# Fitting a helical minibinder to a U2A'/phosphoprotein 32 family A C-terminal domain-containing protein

This site posed a problem of mixed chemistry. Across the strands and loops of the target, a eukaryotic U2A'/phosphoprotein 32 family A C-terminal domain-containing protein, hydrophobic side chains lay among acidic and basic ones. A binder had to cover the greasy surface without stranding charges away from water or a partner.

Target sequence: MVKLSAELIEQAAQYTNPVRDRELDLRGYKIPVLENLGATLDQFDTIDFSDNEVRKLDGFPLLKRLKTLLMNNNRICRIGENLEQSLPSLTELILTSNNIQELGDLDPLASVKTLTLLSLLRNPVTNKKHYRLYVINKIPQIRVLDFQKVKLKVSHDNSREKKP

Starting binder: MDDFDELYDIFEELEEELFDEGFSEDEVDYIIFLLAKALRSEKLSKKKRNRFIRKILRRIKKFIRRRR

Predicted starting complex, target first:
Amino acid sequence: MVKLSAELIEQAAQYTNPVRDRELDLRGYKIPVLENLGATLDQFDTIDFSDNEVRKLDGFPLLKRLKTLLMNNNRICRIGENLEQSLPSLTELILTSNNIQELGDLDPLASVKTLTLLSLLRNPVTNKKHYRLYVINKIPQIRVLDFQKVKLKVSHDNSREKKP
Amino acid sequence: MDDFDELYDIFEELEEELFDEGFSEDEVDYIIFLLAKALRSEKLSKKKRNRFIRKILRRIKKFIRRRR
């Protein structure tokens, strides 16, 4: 396991990805805890934490620019309660191949009003009865869930019945 | 809007092709994500969409191979 230090963040590869986002590549370091991300200096649209050992999606400072978090193949079982305060622009969250088990574990995401795309593929929670309906109703701002468009017009805009 | 419906209908076939080309599971996941994001920003006819998918997918694959 490797501490997510300021030095690691400064040494990590960075580049412009094919959708023109500035991306920081923190894949495959066996990172157990998210910390020290102020060292990014809020210069990235996307951070890729795939293939680490993270258990809790929490520990972010204020990162106004960050729109996309890639968390594939971690150990996440808990989502922080104040994520929207730290990541006010978070739009896409990929939690594919993690350890989120219960429907209620997703409730903190309801406060992330900017969130439009979420993947929970290959998490135990996807096997729960009424999983997709629960997520769509709990987090109605989502437009794409598990790479399938949300077709419920009411759930996309909780105030109105719509056909997008 | 409806572009995602057609893309999701073929995701399993695309994933198989990407695995056959030697991409890992993580790489396939990221390729699909980038393609979906790129398509979300474009409003294209079906014919133009297929051409765009082929073009952007080629760029995405090259990017993924470079960052290995």

The 68-residue binder had three helices. Each step mutated the reference, the best design up to that point, and was compared with it. All structures and binding outcomes here were predicted by computer, not measured.

## Step 1: F to Y at position 63

This mutation gave a poorer predicted binder. In helix 3, F63 had rested against target Y15, N17 and P18, whereas Y63 held no steady contact and the binder docked differently. The added hydroxyl may have been hard to accommodate there. The reference kept F63.

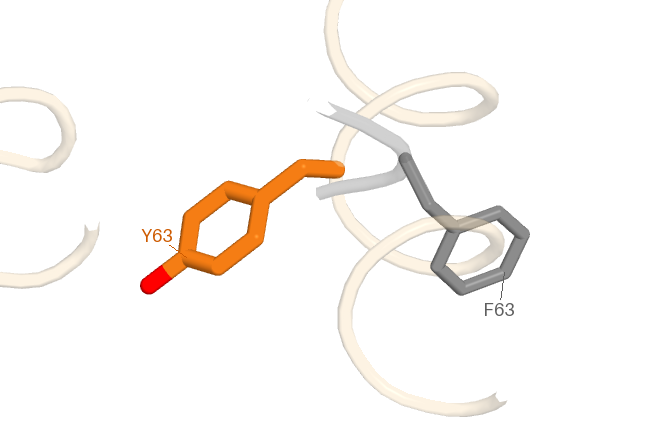
F to Y at position 63, with the old binder overlaid on the new pose and no target residue near enough to draw; close-ups show old side chains gray, new ones orange and target residues blue. Only one of the repeated predictions is pictured each time, with dashes for its possible hydrogen bonds; some don't hold up in repeat predictions, and the text doesn't count them.

## Step 2: Y to F at position 8, D to L at position 29

The pair made an equally good predicted binder and was not adopted. In helix 1, Y8 had touched target Q148, and F8 touched F147 as well. In helix 2, L29 replaced a salt bridge to target R122 with packing against T96. Gains and losses may have cancelled.

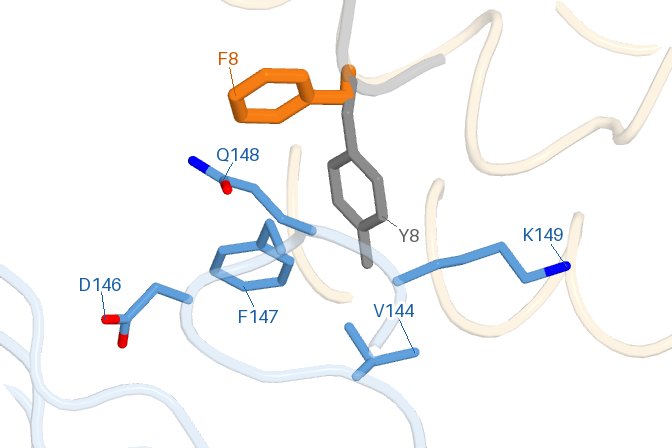
Y to F at position 8, beside target V144, D146, F147, Q148 and K149.

## Step 3: Y to E at position 8, R to A at position 40

A poorer predicted binder resulted. Y8's contact with target Q148 and the salt bridge from helix 2's R40 to target E92 both vanished. Neither replacement found a steady partner, and the pose changed. Either loss could have been responsible, and both mutations were dropped.

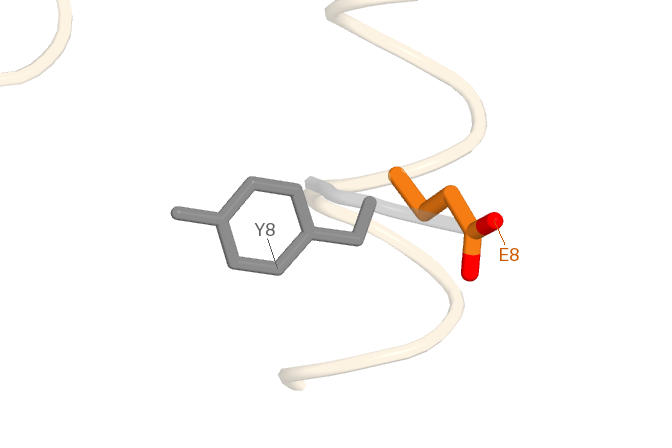
Y to E at position 8, with the old binder overlaid on the new pose and no target residue within drawing range.

## Step 4: R to E at position 67

Reversing this charge produced a poorer predicted binder. At the end of helix 3, R67 had hydrogen-bonded to target Y15 and the backbone of R27, and formed salt bridges with E23 and D48. Those acids would be expected to repel glutamate, and E67 instead paired with target R20 in another pose. R67 stayed.

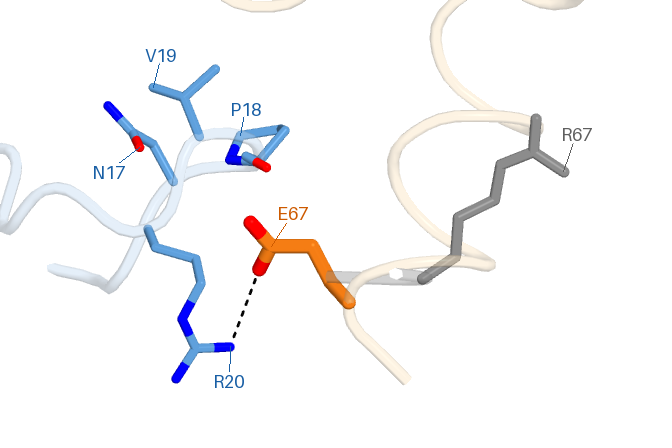
R to E at position 67 near target N17, P18, V19 and R20, with the old binder overlaid on the new pose.

## Step 5: E to Q at position 25, K to R at position 37

Together these made a better predicted binder, which became the reference. Both lay in helix 2. Q25 leaned on target R122 where E25 had formed a salt bridge. R37 kept lysine's packing on target V19 and its bridges to D21 and E92, adding a hydrogen bond to T68. Arginine's broad guanidinium group can serve several partners at once, though neither mutation could be credited separately.

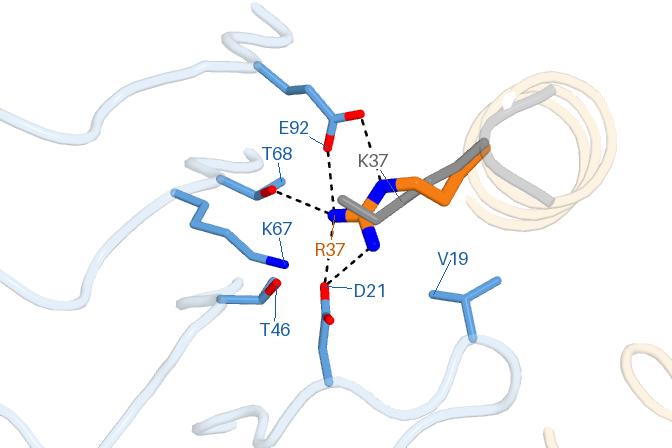
K to R at position 37, among target V19, D21, T46, K67, T68 and E92.

## Step 6: D to Y at position 3, D to Y at position 29

The two tyrosines yielded a poorer predicted binder and were discarded. Position 3, in helix 1, had no steady target contact before or after. Y29 gave up the bridge to target R122 and lay against L121 and F147, while binder Y8 and Y30 each lost a contact. The bulky ring may have disturbed the fit, but it was not tested alone.

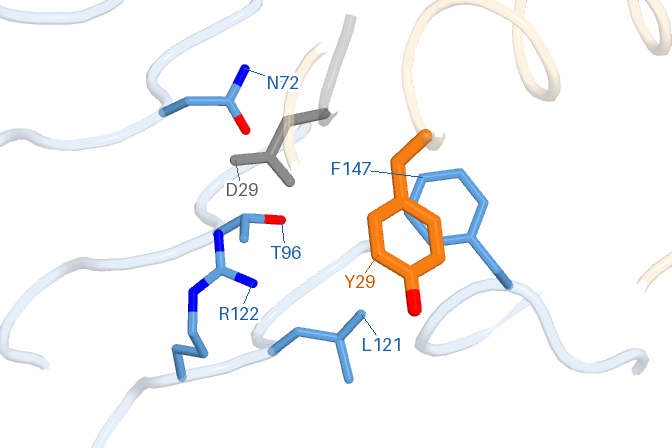
D to Y at position 29, with target N72, T96, L121, R122 and F147.

## Step 7: R to K at position 59

The variant was neither a better nor a poorer predicted binder. Both side chains only grazed target P18 from helix 3, so there was probably little to lose. The reference was unchanged.

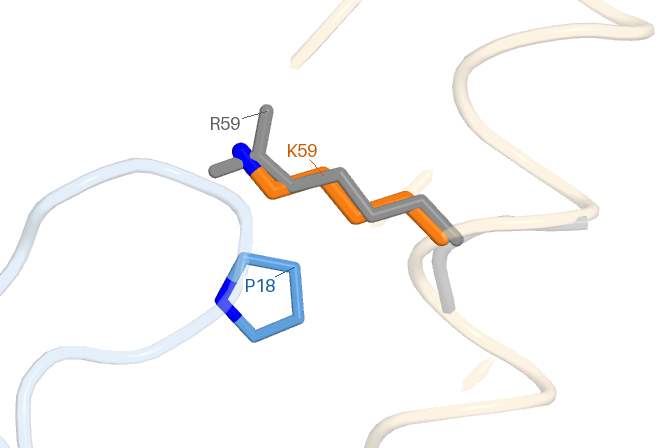
R to K at position 59, next to target P18.

## Step 8: Q to E at position 25, L to F at position 34

This combination was a far poorer predicted binder and was set aside. E25 restored the bridge to target R122. In helix 2, F34 kept leucine's contacts with target P18 and V19 and added N17. However, binder Y30 stopped packing against target E23, and binder A36 left target F147. The larger ring may have nudged the helix, although the restored charge could also have contributed.

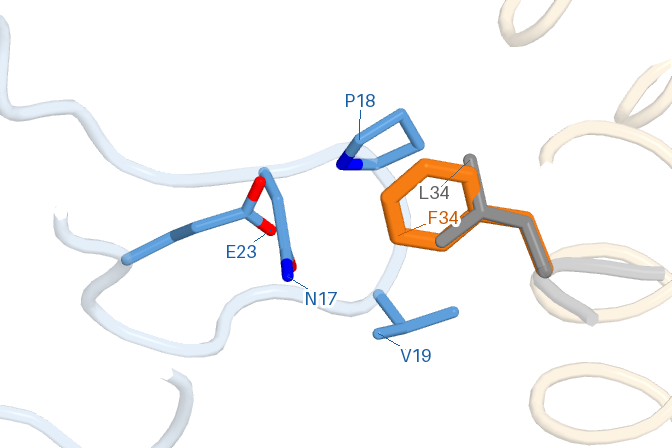
L to F at position 34, facing target N17, P18, V19 and E23.

## Step 9: R to K at position 40

Lysine gave a comparable predicted binder. K40 retained the hydrogen bond to target T116 but lost arginine's bridge to E92 and contact with L117. Those two interactions therefore seemed dispensable, at least with a positive charge still present. R40 remained in the reference.

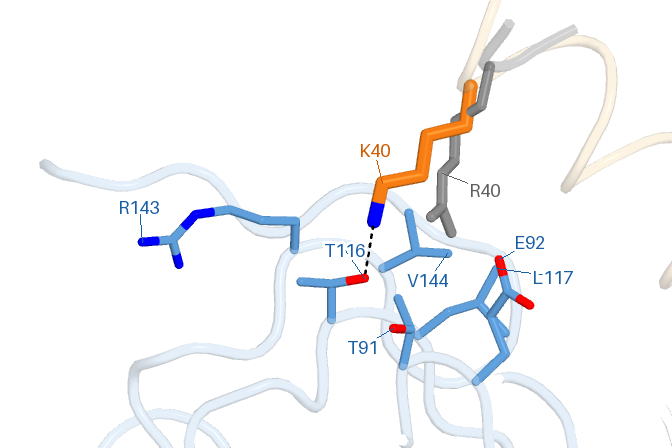
R to K at position 40, near target T91, E92, T116, L117, R143 and V144.

## Step 10: Y to K at position 30, R to H at position 67

The result was a much poorer predicted binder. In helix 2, Y30 had hydrogen-bonded to target E23 and packed against L70. In a new pose, K30 met target V19, D21 and E92 instead, and H67 kept none of arginine's contacts. Both original residues had engaged target E23, so losing them together plausibly unseated the binder. Neither mutation was kept.

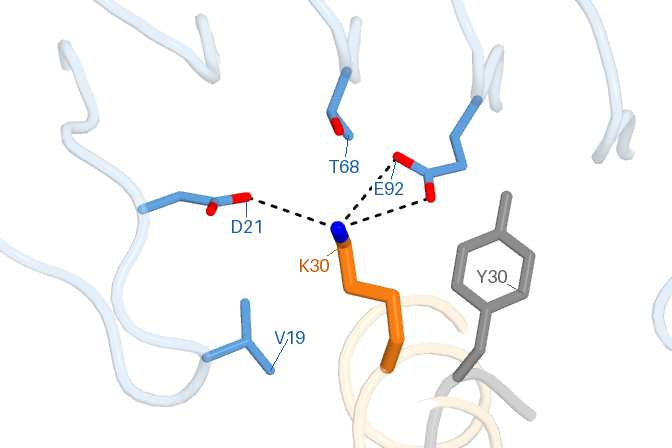
Y to K at position 30 near target V19, D21, T68 and E92, with the old binder overlaid on the new pose.

## Step 11: D to E at position 29

One extra methylene made a poorer predicted binder. E29 still bridged to target R122, but binder Q25 lost its contact with that arginine. Contacts with target F147 also shifted from binder I32 to F33. The longer acid perhaps kept its bridge at the expense of neighbouring packing. D29 was retained.

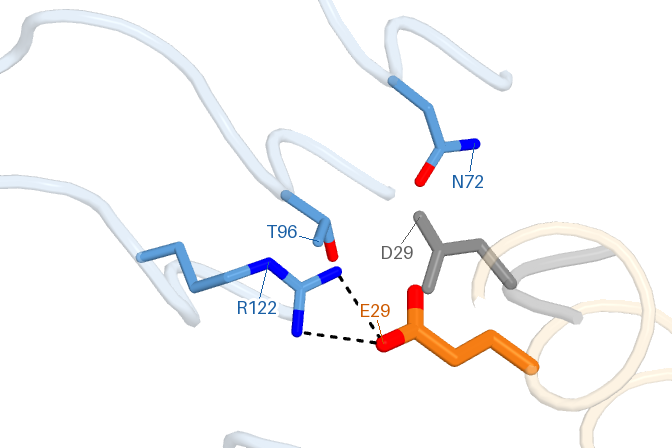
D to E at position 29, with target N72, T96 and R122.

## Step 12: D to E at position 29, L to W at position 34

This pair gave a far poorer predicted binder and was not carried forward. E29 again bridged to target R122, while W34 kept target V19 but exchanged P18 for T46. The drop exceeded that with E29 alone, suggesting that tryptophan was too bulky for leucine's place.

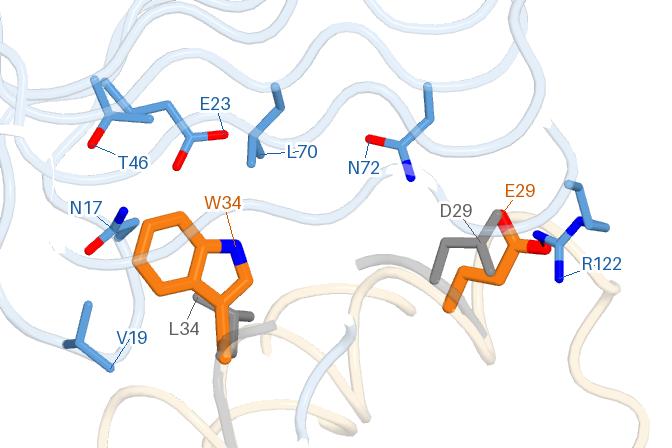
L to W at position 34 and D to E at position 29, with target N17, V19, E23, T46, L70, N72 and R122.

## Step 13: Q to D at position 25

Aspartate here made a markedly poorer predicted binder. Q25 had rested on target R122, but D25 had no steady partner, and binder D26, Y30 and A36 each lost packing. Being shorter than glutamine or glutamate, aspartate probably could not reach the arginine, and it added charge beside binder D26 and D29. Q25 stayed.

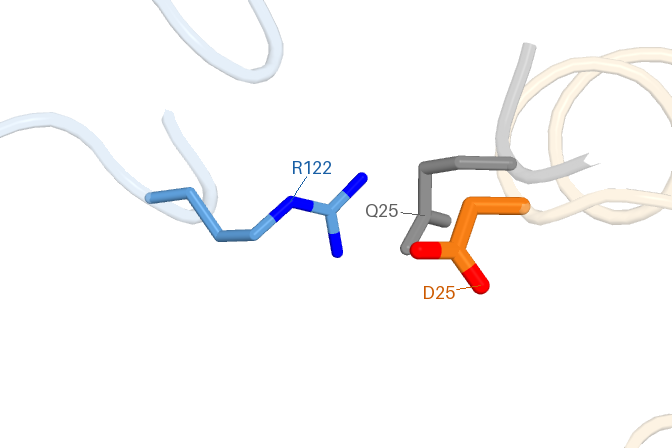
Q to D at position 25, with target R122.

## Step 14: R to E at position 40, F to Y at position 63

A far poorer predicted binder emerged, and it was discarded. In the altered pose, E40 had left target E92, T116 and L117 for R27, and Y63 had left target Y15, N17 and P18 for K151. Repulsion from target E92 may have compounded the cost seen with Y63 alone.

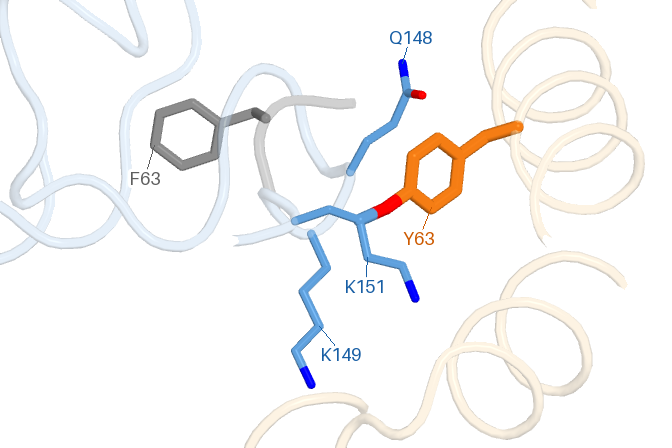
F to Y at position 63 near target Q148, K149 and K151, with the old binder overlaid on the new pose.

## Step 15: Y to E at position 8

On its own, this mutation gave a far poorer predicted binder. Y8 had lain against target F147 and Q148, and with E8 the complex could not be modelled with confidence. Since phenylalanine had been tolerated in step 2, the ring probably mattered more than the hydroxyl. Y8 was kept.

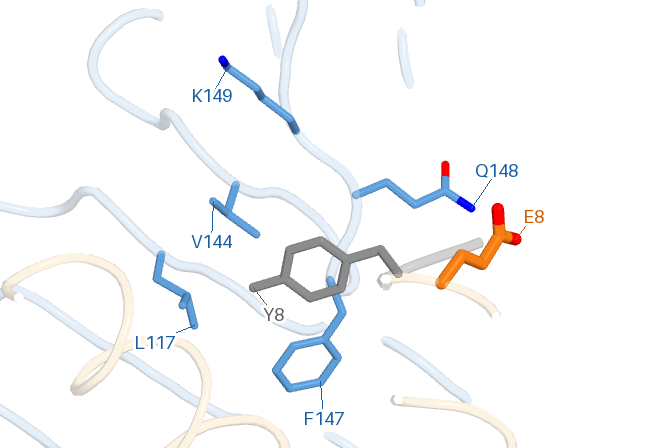
Y to E at position 8, with the variant overlaid on the earlier pose beside target L117, V144, F147, Q148 and K149.

## Step 16: L to A at position 34

Trimming the side chain left a poorer predicted binder. Leucine had covered target P18 and V19, whereas alanine only brushed V19. Taken with the aromatic variants, this suggested a spot suited to a medium-sized hydrophobic residue. L34 remained.

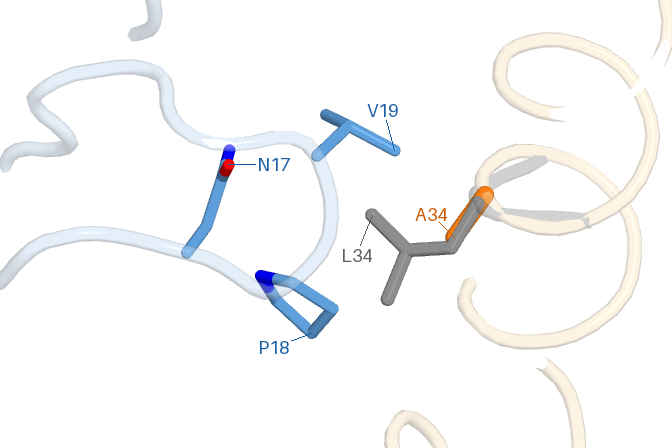
L to A at position 34, opposite target N17, P18 and V19.

## Step 17: D to T at position 26

Threonine made a better predicted binder, and it became the reference. In helix 2, D26 had sat against target D51, bringing two negative charges together. T26 hydrogen-bonded to that acid and also packed against target N73. Replacing a repulsion with a neutral hydrogen-bond donor was the likely benefit.

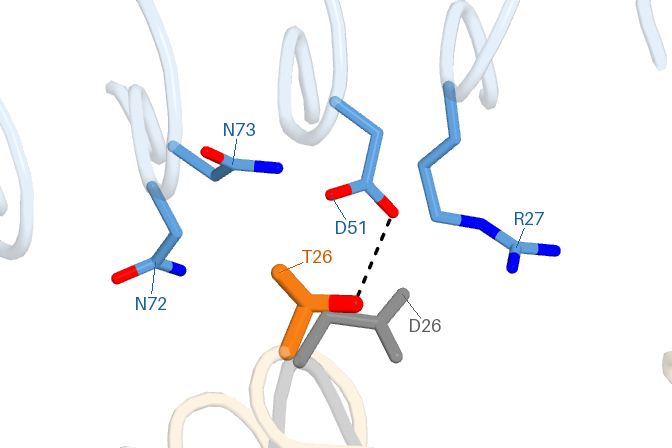
D to T at position 26, among target R27, D51, N72 and N73.

## Step 18: R to K at position 59

The mutant was about as good a predicted binder as the reference, which was retained. R59 had hydrogen-bonded to the backbone of target P18, while K59 made only glancing contact. That bond evidently contributed little.

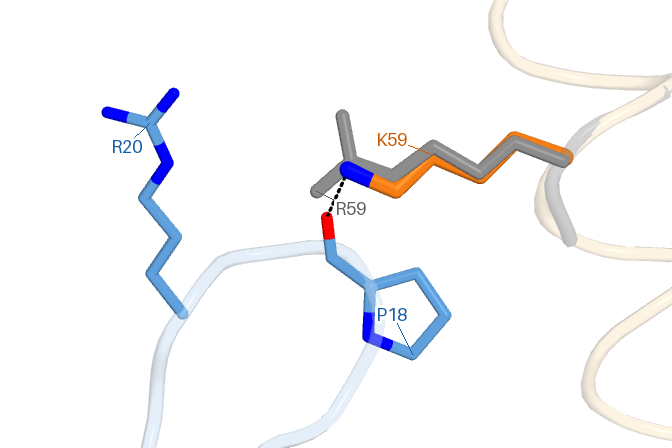
R to K at position 59, with target P18 and R20.

## The final design

The best design came from step 17 and carried three mutations: E to Q at position 25, D to T at position 26 and K to R at position 37. It was a far better predicted binder than the start, with a confidently modelled interface.

Final binder: MDDFDELYDIFEELEEELFDEGFSQTEVDYIIFLLARALRSEKLSKKKRNRFIRKILRRIKKFIRRRR

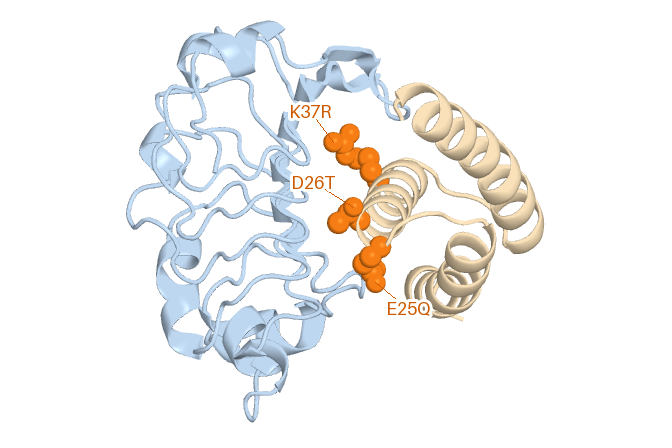
The final complex, with the target pale blue, the binder pale orange and side chains differing from the start as orange spheres.

## What this target wants from a binder

The predictions favored a hydrophobic centre on helix 2, with binder Y30 and F33 against target L70 and a medium-sized L34 over target P18 and V19. F33 was never varied, so its role rested on contacts alone. On either flank, they favored an aromatic ring at binder position 8 and phenylalanine at 63.

Around this centre, they favored positive side chains at binder positions 37, 40 and 67, facing the target's acids. Lysine served as well as arginine at 40 and 59. Near target R122, the preferred binder residues were Q25 and the short D29, with a neutral hydrogen-bond donor at 26 facing target D51.

The predictions argued against acids at binder positions 8, 26, 67 and probably 40, aspartate at 25, glutamate at 29, tyrosine at 63, and much smaller or larger residues at 34. Keeping a salt bridge did not guarantee a good predicted binder when the packing around it was lost.